# Edits to a 64-residue minibinder against prefoldin subunit beta

Target, prefoldin subunit beta from the archaeal TACK group (possibly one domain of it): MATKIPPKVQQLLKQLDDYQKTYNAIVAQKQQLQAALLEHKNALEAVKTAKENEVYKLAGTVFFKTDKDQVIKELEESITLLEARISTLEKQEKRLMDDIKRINQEIREYVSRPKQGG

Starting binder, the first parent: SKKAEVLELVRSTARAGAVIAIIPGVYDEELIDEIIEILRPYYSEERLRRIRESLEAIAREGAQ

Modelled complex:
Amino acid sequence: MATKIPPKVQQLLKQLDDYQKTYNAIVAQKQQLQAALLEHKNALEAVKTAKENEVYKLAGTVFFKTDKDQVIKELEESITLLEARISTLEKQEKRLMDDIKRINQEIREYVSRPKQGG
Amino acid sequence: SKKAEVLELVRSTARAGAVIAIIPGVYDEELIDEIIEILRPYYSEERLRRIRESLEAIAREGAQ
Repeated sequence: MATKIPPKVQQLLKQLDDYQKTYNAIVAQKQQLQAALLEHKNALEAVKTAKENEVYKLAGTVFFKTDKDQVIKELEESITLLEARISTLEKQEKRLMDDIKRINQEIREYVSRPKQGG
Repeated sequence: SKKAEVLELVRSTARAGAVIAIIPGVYDEELIDEIIEILRPYYSEERLRRIRESLEAIAREGAQ
């Protein structure tokens, strides 16, 4: 059995595989955070819709009565943090996509070069 | 309904791992049972027992 893939192309294919795996992990992590963001936004709307000025918040194993506004503030802070983390992952996703495109172009240029020696 | 609102809030906050909150209201055994089942994946049995005691205390206060 003989391989026909030049060593340079083998190296580029390995690099591409590594970047693709990292890209897939970033997308999966982003999707998890987006689901969490949706759940936080749903919870925020439910709390805002409640007519009561106080709610119970779980601390450890005990529910304590607290201001609804405090829960809203905590949820809004968590939403802001999630949005920032998603934005960071989107930037990483774009960089990885650009790197994958560059590696693919290098492979294309290598395999399309005219044979010169023979 | 109010029970549905309580359960949706607990479910949403438990899934997100954020502030777990419940809305004041009538807390009967059925509602407490449902809240505990929503929290079960996230807490040990010892902690769930203590959380249930806290919910039962809320129910007693509401009956007064």

Every structure and outcome here is computed; no experiment has tested any of them.

## 1. Ser54Leu

Ser54 lies on the binder's helix 3, where its side chain hydrogen-bonds to the backbone of the target's Phe63. Were the binder to carry Ser54Leu, how would it fare against the target relative to the parent?

Prediction: Likely far worse. The parent stays unchanged. The model no longer settles on a clear placement for the binder, so there are no new contacts to read. Leucine cannot make serine's side-chain hydrogen bond, which may be part of the reason.

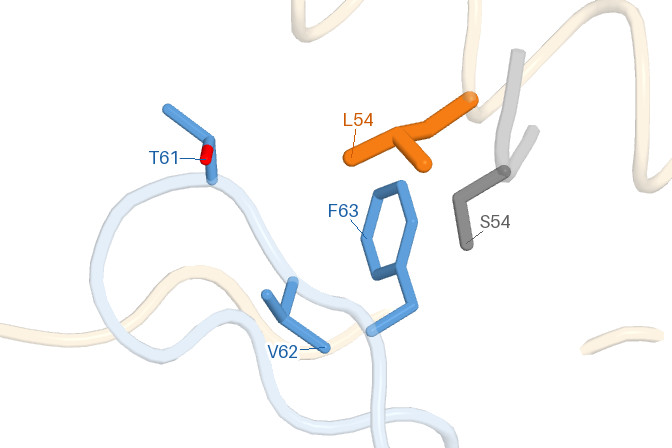
Close-up of Ser54Leu, with the old side chain in gray, the new one in orange and the target's Thr61, Val62 and Phe63 in blue. Throughout, dashed lines are the polar contacts of just the one model drawn; a bond that most other predictions lack is treated as absent in the text.

## 2. Ile20Arg/Arg47Tyr/Leu55Asp

Ile20, on the binder's strand 1, pairs backbone to backbone with the target's Leu58 and packs against Leu58 and Phe63. On helix 3, Arg47 rests on the target's Thr61 and Leu55 on Phe63. Is the Ile20Arg/Arg47Tyr/Leu55Asp variant worse at binding than the parent?

Prediction: Yes, far worse, so none of the swaps is kept. The modelled complex loses any well-defined arrangement. Two of the swaps put charge where greasy side chains had met Phe63, a likely cause, though the trial cannot separate the three.

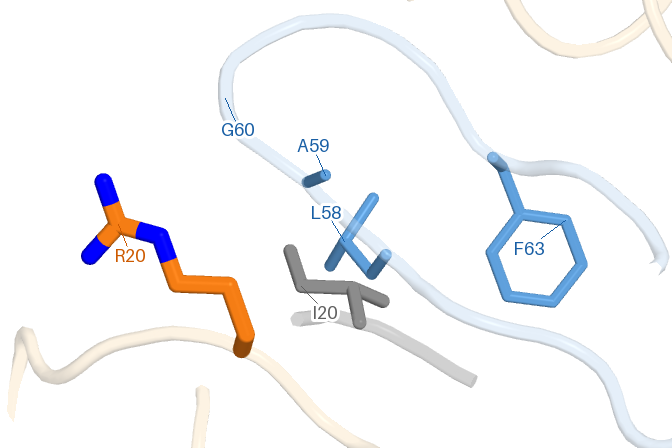
Close-up of Ile20Arg, with the target's Leu58, Ala59, Gly60 and Phe63.

## 3. Ser54Tyr

Here is Ser54 again, with its hydrogen bond to the backbone of the target's Phe63. Consider Ser54Tyr. Does it raise, lower or preserve binding to the target?

Prediction: Preserves it, roughly; the parent is not replaced. Tyr54 packs against the target's Val62 as the whole pose shifts. Binder Ala18 gains backbone pairing and packing with Leu58, while Lys2 loses its salt bridge to Glu52, Leu9 its packing on Ala43 and Ser12 its hydrogen bond to Glu39. These gains and losses may roughly cancel.

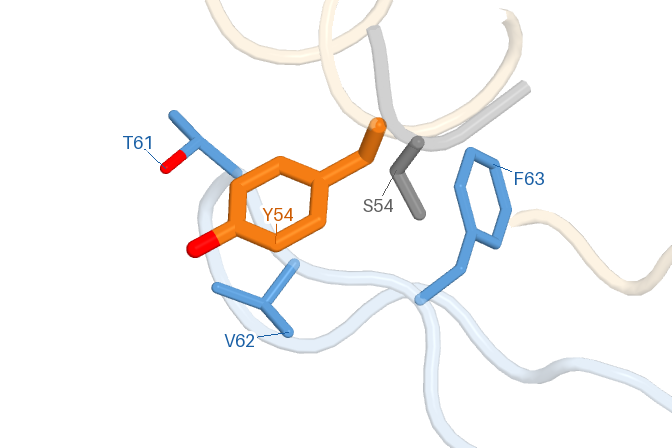
Close-up of Ser54Tyr, with the target's Thr61, Val62 and Phe63.

## 4. Leu9Asp/Arg47Phe/Leu55Ile

Leu9, on the binder's helix 1, packs against the target's Ala43 and Val47. Arg47 and Leu55, both on helix 3, touch Thr61 and Phe63 respectively. Were the binder to carry Leu9Asp/Arg47Phe/Leu55Ile, how would it fare against the target relative to the parent?

Prediction: Likely far worse, and the parent stands. Once more the model finds no dependable docking. Leu9Asp is the most drastic change in character, placing a negative charge where leucine had met alanine and valine. That makes it a plausible culprit, but an unproven one, since the swaps came together.

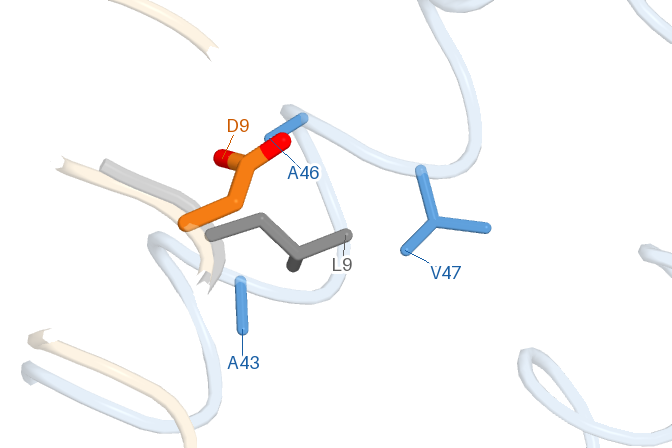
Close-up of Leu9Asp, laid onto the earlier design's pose, with the target's Ala43, Ala46 and Val47.

## 5. Ala16Pro

Ala16 sits in the loop after helix 1 and packs against the target's His40. Is the Ala16Pro variant worse at binding than the parent?

Prediction: Yes, worse; alanine stays. Pro16 keeps no lasting contact with the target. Nearby, binder Ser12 trades its hydrogen bond to Glu39 and its packing on Ala43 for packing on Glu39, and Arg15 no longer packs on Glu39. Binder Ala21 gains contact with Val71. Proline's rigidity may disturb this loop and its neighbors.

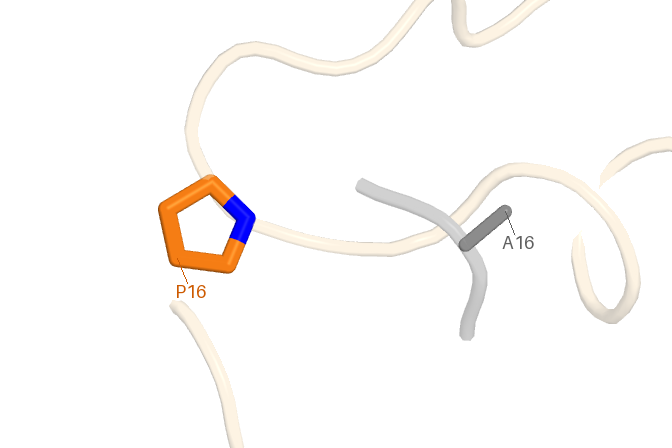
Close-up of Ala16Pro, with the old binder laid onto the new pose and no target residue close enough to be drawn.

## 6. Val19Thr

Val19, on the binder's strand 1, packs against the target's Lys57. Consider Val19Thr. Does it raise, lower or preserve binding to the target?

Prediction: Raises it. The variant becomes the new parent, so Thr19 is carried forward. Thr19 still packs on Lys57, and binder Ser54 adds contact with Val62, but Ser12 loses its hydrogen bond to Glu39 and Ala18 its packing on His40. Threonine is close to valine in size yet more polar, which may suit a place beside a lysine; the contacts alone do not show a clear gain.

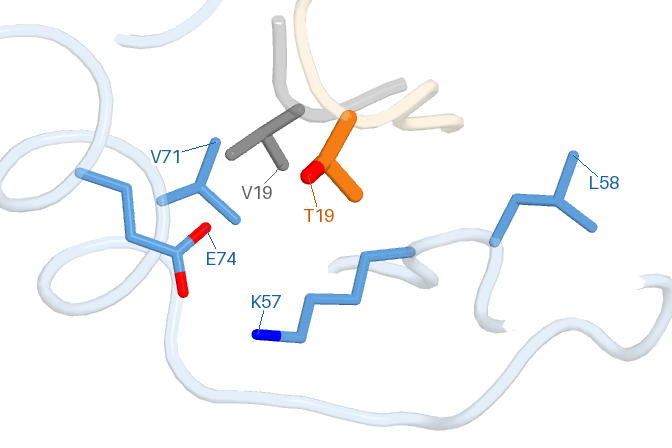
Close-up of Val19Thr, with the target's Lys57, Leu58, Val71 and Glu74.

## 7. Ile20Trp/Arg50His/Ile51Phe

In the parent, Ile20 pairs with the backbone of the target's Leu58 and packs on Leu58 and Phe63. On the binder's helix 3, Arg50 packs on Thr61, and Ile51 on Leu58 and Thr61. Were the binder to carry Ile20Trp/Arg50His/Ile51Phe, how would it fare against the target relative to the parent?

Prediction: Likely far worse, so all three original residues remain. The model cannot place this variant with confidence. Tryptophan and phenylalanine are both bulkier than isoleucine, and the extra size may not fit, but the three effects cannot be told apart.

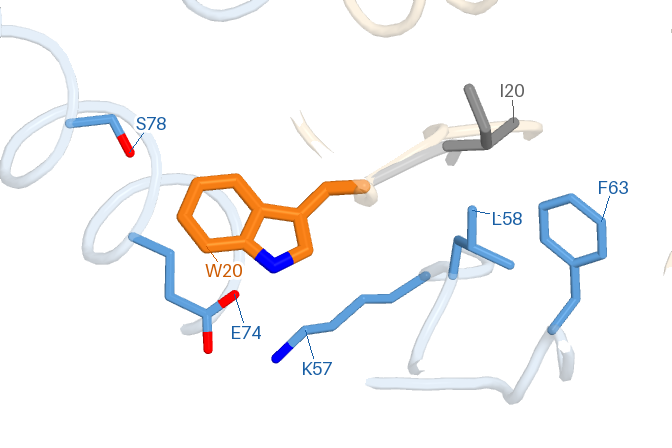
Close-up of Ile20Trp, with the target's Lys57, Leu58, Phe63, Glu74 and Ser78.

## 8. Ala21Tyr

Ala21, on strand 1, only grazes the target's Tyr56, Lys57 and Val71. Is the Ala21Tyr variant worse at binding than the parent?

Prediction: Yes, worse, and alanine is retained. Yet Tyr21 packs on the target's Lys57 and Val71 and hydrogen-bonds to Glu74. Binder Ser12 also regains a hydrogen bond to Glu39, and Ala18 its packing on His40. The contacts do not explain the loss: more of them does not guarantee a better predicted binder.

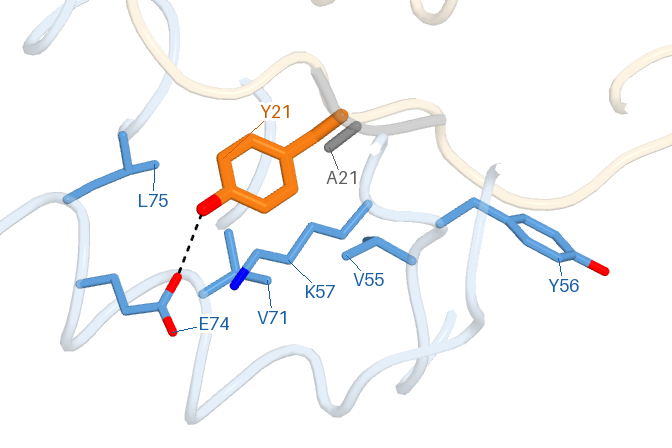
Close-up of Ala21Tyr, with the target's Val55, Tyr56, Lys57, Val71, Glu74 and Leu75.

## 9. Thr19Gln/Ser54Leu/Ile58Phe

Thr19 packs on the target's Lys57. On the binder's helix 3, Ser54 touches Val62 and hydrogen-bonds to the backbone of Phe63, while Ile58 packs on Tyr56 and Phe63. Consider Thr19Gln/Ser54Leu/Ile58Phe. Does it raise, lower or preserve binding to the target?

Prediction: Lowers it, by a large margin; nothing is carried forward. The binder docks differently. Gln19 packs on Val55 and pairs with the backbone of Tyr56, Leu54 moves to Ala36 and His40, and Phe58 only brushes His40. Helix 3 thus gives up its contacts with Phe63 at both swapped positions. Ser54Leu also did badly alone in the starting design, but this trial does not isolate its share.

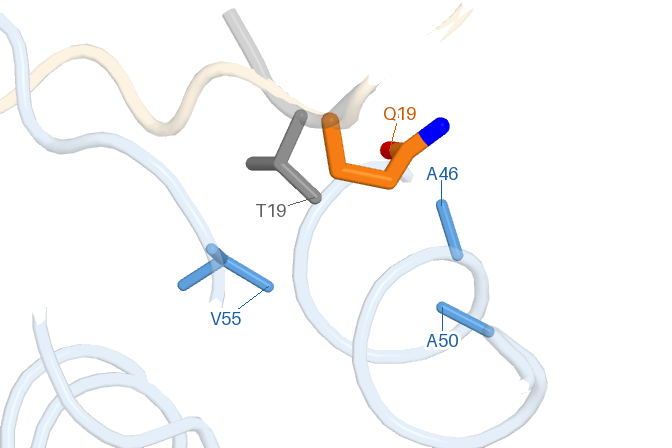
Close-up of Thr19Gln, with the old binder laid onto the new pose and the target's Ala46, Ala50 and Val55.

## 10. Leu9Val/Ser12Gly/Pro24Ser

On the binder's helix 1, Leu9 packs on the target's Ala46 and Val47, and Ser12 on Ala43. Pro24, in a loop, packs on Glu52, Glu54, Val55 and Tyr56. Were the binder to carry Leu9Val/Ser12Gly/Pro24Ser, how would it fare against the target relative to the parent?

Prediction: Likely worse, and the parent keeps its place. Val9 holds the same contacts as leucine, Gly12 makes only faint ones with Glu39 and Ala43, and Ser24 keeps Glu52 while hydrogen-bonding to the backbone of Glu54. Elsewhere, binder Ala21 gains Val71 and Ile23 gains Val55, but Ile20 loses Phe63. All three new side chains are smaller, so thinner packing is a reasonable guess, without saying which swap matters most.

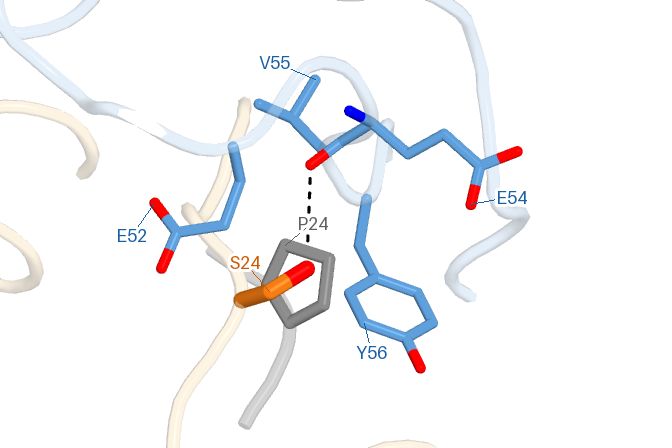
Close-up of Pro24Ser, with the target's Glu52, Glu54, Val55 and Tyr56.

## 11. Ser54Arg

Ser54 still packs on the target's Val62 and hydrogen-bonds to the backbone of Phe63. Is the Ser54Arg variant worse at binding than the parent?

Prediction: Yes, worse; serine stays. Arg54 packs on Phe63 but gives up both the hydrogen bond and Val62. Binder Ile51 gains Phe63 as Ile20 loses it. The missing hydrogen bond cannot be the whole story, because Tyr54 lacked it too and came out level in the starting design. A charged side chain among greasy neighbors may add to the cost.

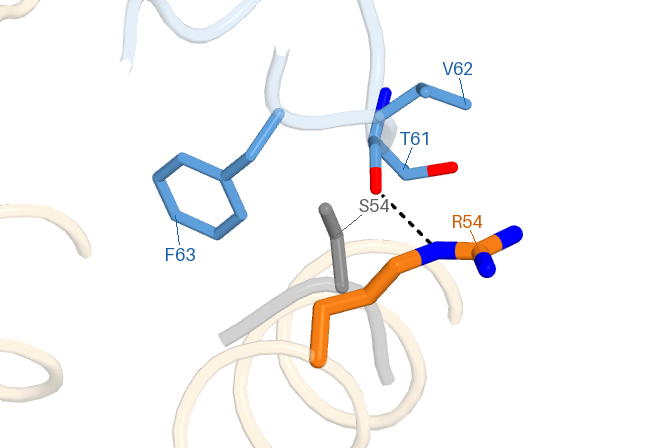
Close-up of Ser54Arg, with the target's Thr61, Val62 and Phe63.

## 12. Ile22Ala

Ile22, in the loop after strand 1, pairs with the backbone of the target's Tyr56 and packs on Tyr56 and Phe63. Consider Ile22Ala. Does it raise, lower or preserve binding to the target?

Prediction: Raises it. Ala22 joins Thr19 in the new parent. The pose shifts: Ala22 now pairs with the backbone of Glu54 and packs on Glu54, Val55 and Tyr56. Binder Thr13 gains Ala43, while Ser12 loses Ala43, Thr19 loses Lys57 and Ile20 loses its backbone pairing with Leu58. The smaller side chain may let the binder settle into this shifted arrangement.

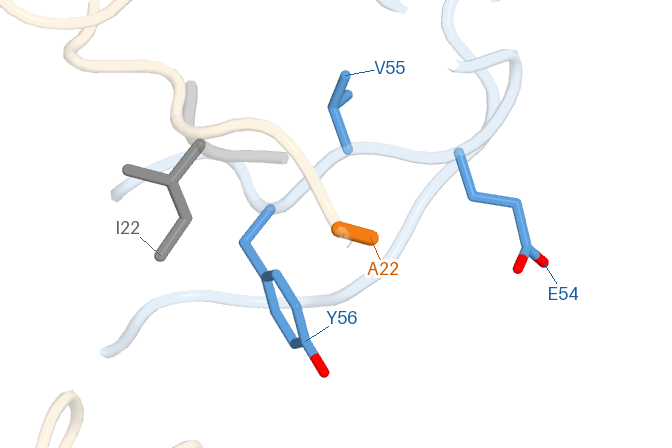
Close-up of Ile22Ala, with the old binder laid onto the new pose and the target's Glu54, Val55 and Tyr56.

## 13. Ala18Leu

Ala18, in the loop before strand 1, pairs with the backbone of the target's Leu58 and packs on that residue. Were the binder to carry Ala18Leu, how would it fare against the target relative to the parent?

Prediction: Likely worse, so alanine remains. Leu18 packs on Lys57 and Leu75 instead, and the backbone pairing with Leu58 disappears. Binder Pro24 gains Glu52. The extra greasy surface apparently does not make up for the lost pairing.

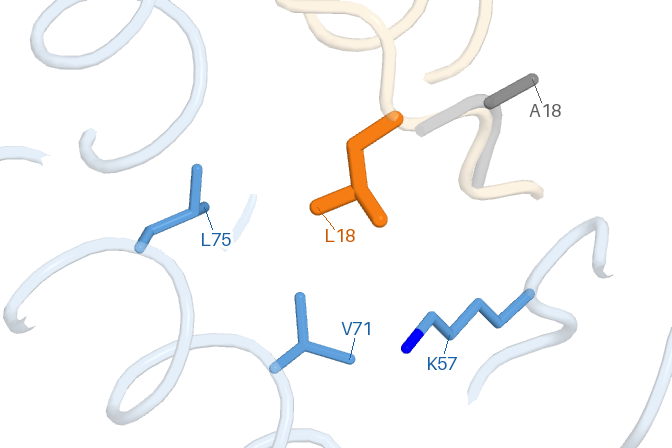
Close-up of Ala18Leu, with the old binder laid onto the new pose and the target's Lys57, Val71 and Leu75.

## 14. Gly17Ile/Ala18Leu/Ala21Pro

Gly17, also in the loop before strand 1, barely meets the target's Lys57. Ala18 pairs with and packs on Leu58, and Ala21 lightly touches Glu52, Glu54, Val55 and Tyr56. Is the Gly17Ile/Ala18Leu/Ala21Pro variant worse at binding than the parent?

Prediction: No, it's better. All three swaps enter the new parent, alongside Thr19 and Ala22. Ile17 packs on Lys57, Glu74 and Leu75. Leu18 keeps its backbone pairing with Leu58 and packs on Leu58 and Phe63, Pro21 packs on Glu52, and Thr19 gains Val47. Since Ala18Leu alone lowered the prediction in this same parent, the gain depends on Gly17Ile, Ala21Pro or both; the trial cannot say which.

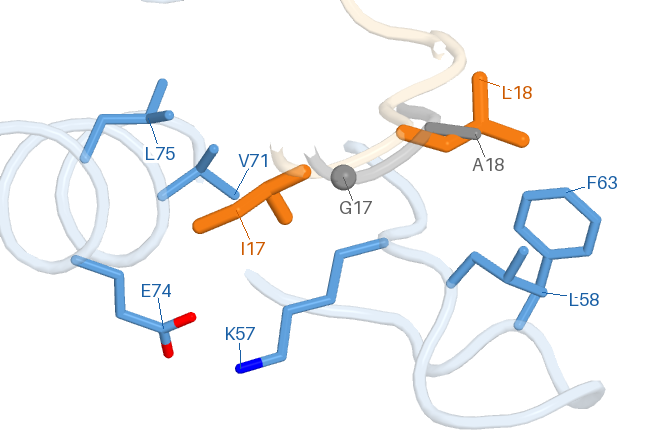
Close-up of Ala18Leu and Gly17Ile, with the target's Lys57, Leu58, Phe63, Val71, Glu74 and Leu75.

## 15. Lys3Arg

Lys3, near the start of the binder's helix 1, has no lasting contact with the target. Consider Lys3Arg. Does it raise, lower or preserve binding to the target?

Prediction: Preserves it, near enough, and the parent keeps its lysine. Arg3 makes no steady contact either. One positive side chain replaces another away from the interface, so little change is expected.

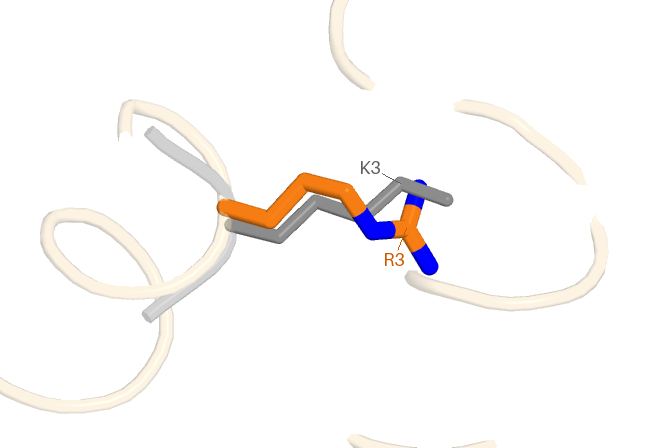
Close-up of Lys3Arg, with no target residue close enough to be drawn.

## 16. Glu61Ser

Glu61, late in the binder's helix 3, hydrogen-bonds to the target's Tyr56. Were the binder to carry Glu61Ser, how would it fare against the target relative to the parent?

Prediction: Likely about on par, and glutamate is kept. Ser61 has only slight contact with Tyr56. The hydrogen bond therefore seems to add little in this model.

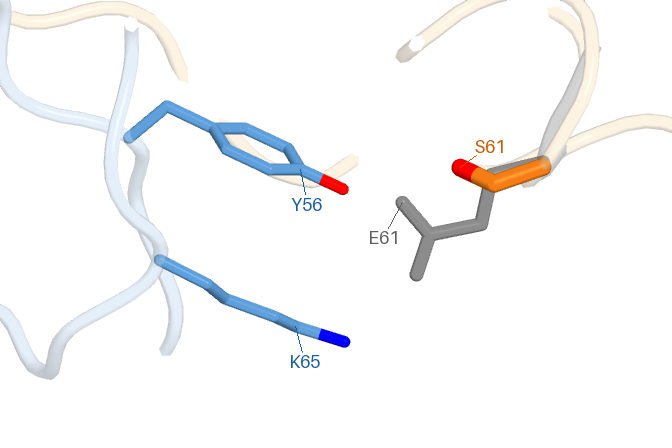
Close-up of Glu61Ser, with the target's Tyr56 and Lys65.

## 17. Ala16Ile/Ile17Leu/Pro21Gly

Ala16 packs on the target's His40, Ile17 on Lys57, Glu74 and Leu75, and Pro21 on Glu52. Is the Ala16Ile/Ile17Leu/Pro21Gly variant worse at binding than the parent?

Prediction: Yes, far worse, and the parent is unchanged. Ile16 adds Ala43 to His40, and Leu17 keeps all the contacts of isoleucine. Gly21 merely skims Glu52 and Tyr56, and binder Ala22 loses its backbone pairing with Glu54. Glycine's flexibility may loosen this stretch, though the swaps were not tried separately.

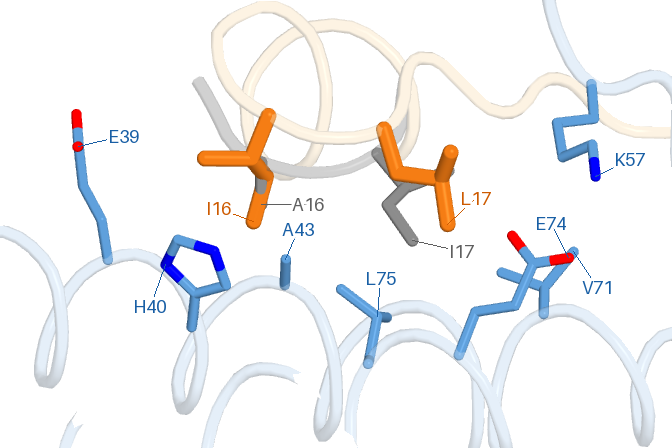
Close-up of Ile17Leu and Ala16Ile, with the target's Glu39, His40, Ala43, Lys57, Val71, Glu74 and Leu75.

## 18. Ala16Asn

Ala16 still packs on the target's His40. Consider Ala16Asn. Does it raise, lower or preserve binding to the target?

Prediction: Lowers it, so alanine stays. Asn16 packs on Ala36 and Glu39 and hydrogen-bonds to Glu39 through both its backbone and its side chain. Binder Ser12 gains a backbone hydrogen bond to Asn42 and packs on it, and Thr13 reaches Glu39. Against that, Glu5 loses its salt bridge to Lys51, Arg15 its salt bridge to Glu39, and Leu9 its packing on Val47. The new polar contacts probably do not repay those losses.

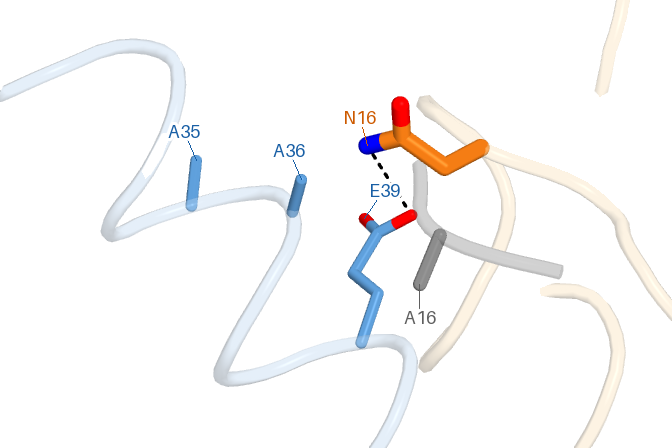
Close-up of Ala16Asn, with the old binder laid onto the new pose and the target's Ala35, Ala36 and Glu39.

## Which design comes out best?

The best design is the parent formed by Gly17Ile/Ala18Leu/Ala21Pro, which also carries Val19Thr and Ile22Ala. It is predicted to be far better than the start.

Final binder: SKKAEVLELVRSTARAILTIPAIPGVYDEELIDEIIEILRPYYSEERLRRIRESLEAIAREGAQ

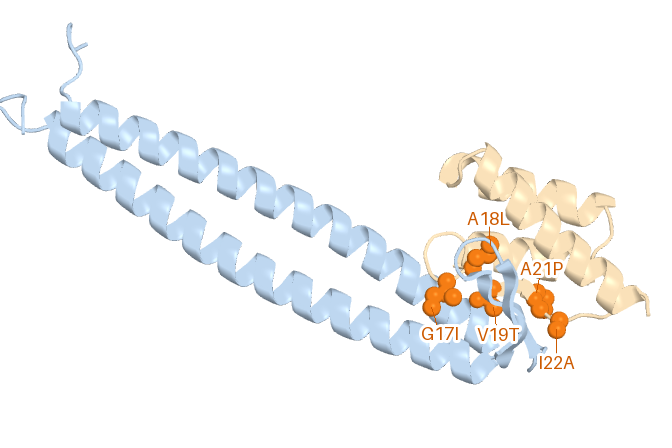
The whole final complex, with the target in pale blue, the binder in pale orange and the side chains that differ from the start as orange spheres.

## What does this target want from a binder?

The predictions favor an edge that pairs with the target's strand. In the final model, binder Leu18, Ile20 and Ala22 pair with the backbones of Leu58, Tyr56 and Glu54. Small Ala22 is favored over isoleucine. Thr19 is favored over valine, while Gln19 was tried only in a failing combination. Ile17, Leu18 and Pro21 work as a set; Leu18 alone did not help, nor did Tyr21.

They also favor greasy side chains on helix 3, where Ile51, Leu55 and Ile58 cover Leu58, Thr61, Tyr56 and Phe63. Every combination that altered one of them fell far behind, though none isolates a single residue. Ser54 is best left alone: tyrosine was tolerated in the starting design, arginine was worse and leucine far worse.

On helix 1, Leu9 packs on Ala46 and Val47, and a charge there looks risky. At position 16, beside His40, alanine is favored: proline and asparagine each lowered the prediction, and isoleucine appeared only in a failing group. Glu5 and Arg15 offer charges that match Lys51 and Glu39.

Lys3 and Glu61 look more open to change. Above all, the predictions advise against judging a swap by its new contacts alone, since Tyr21 and Asn16 both gained some and still fell behind.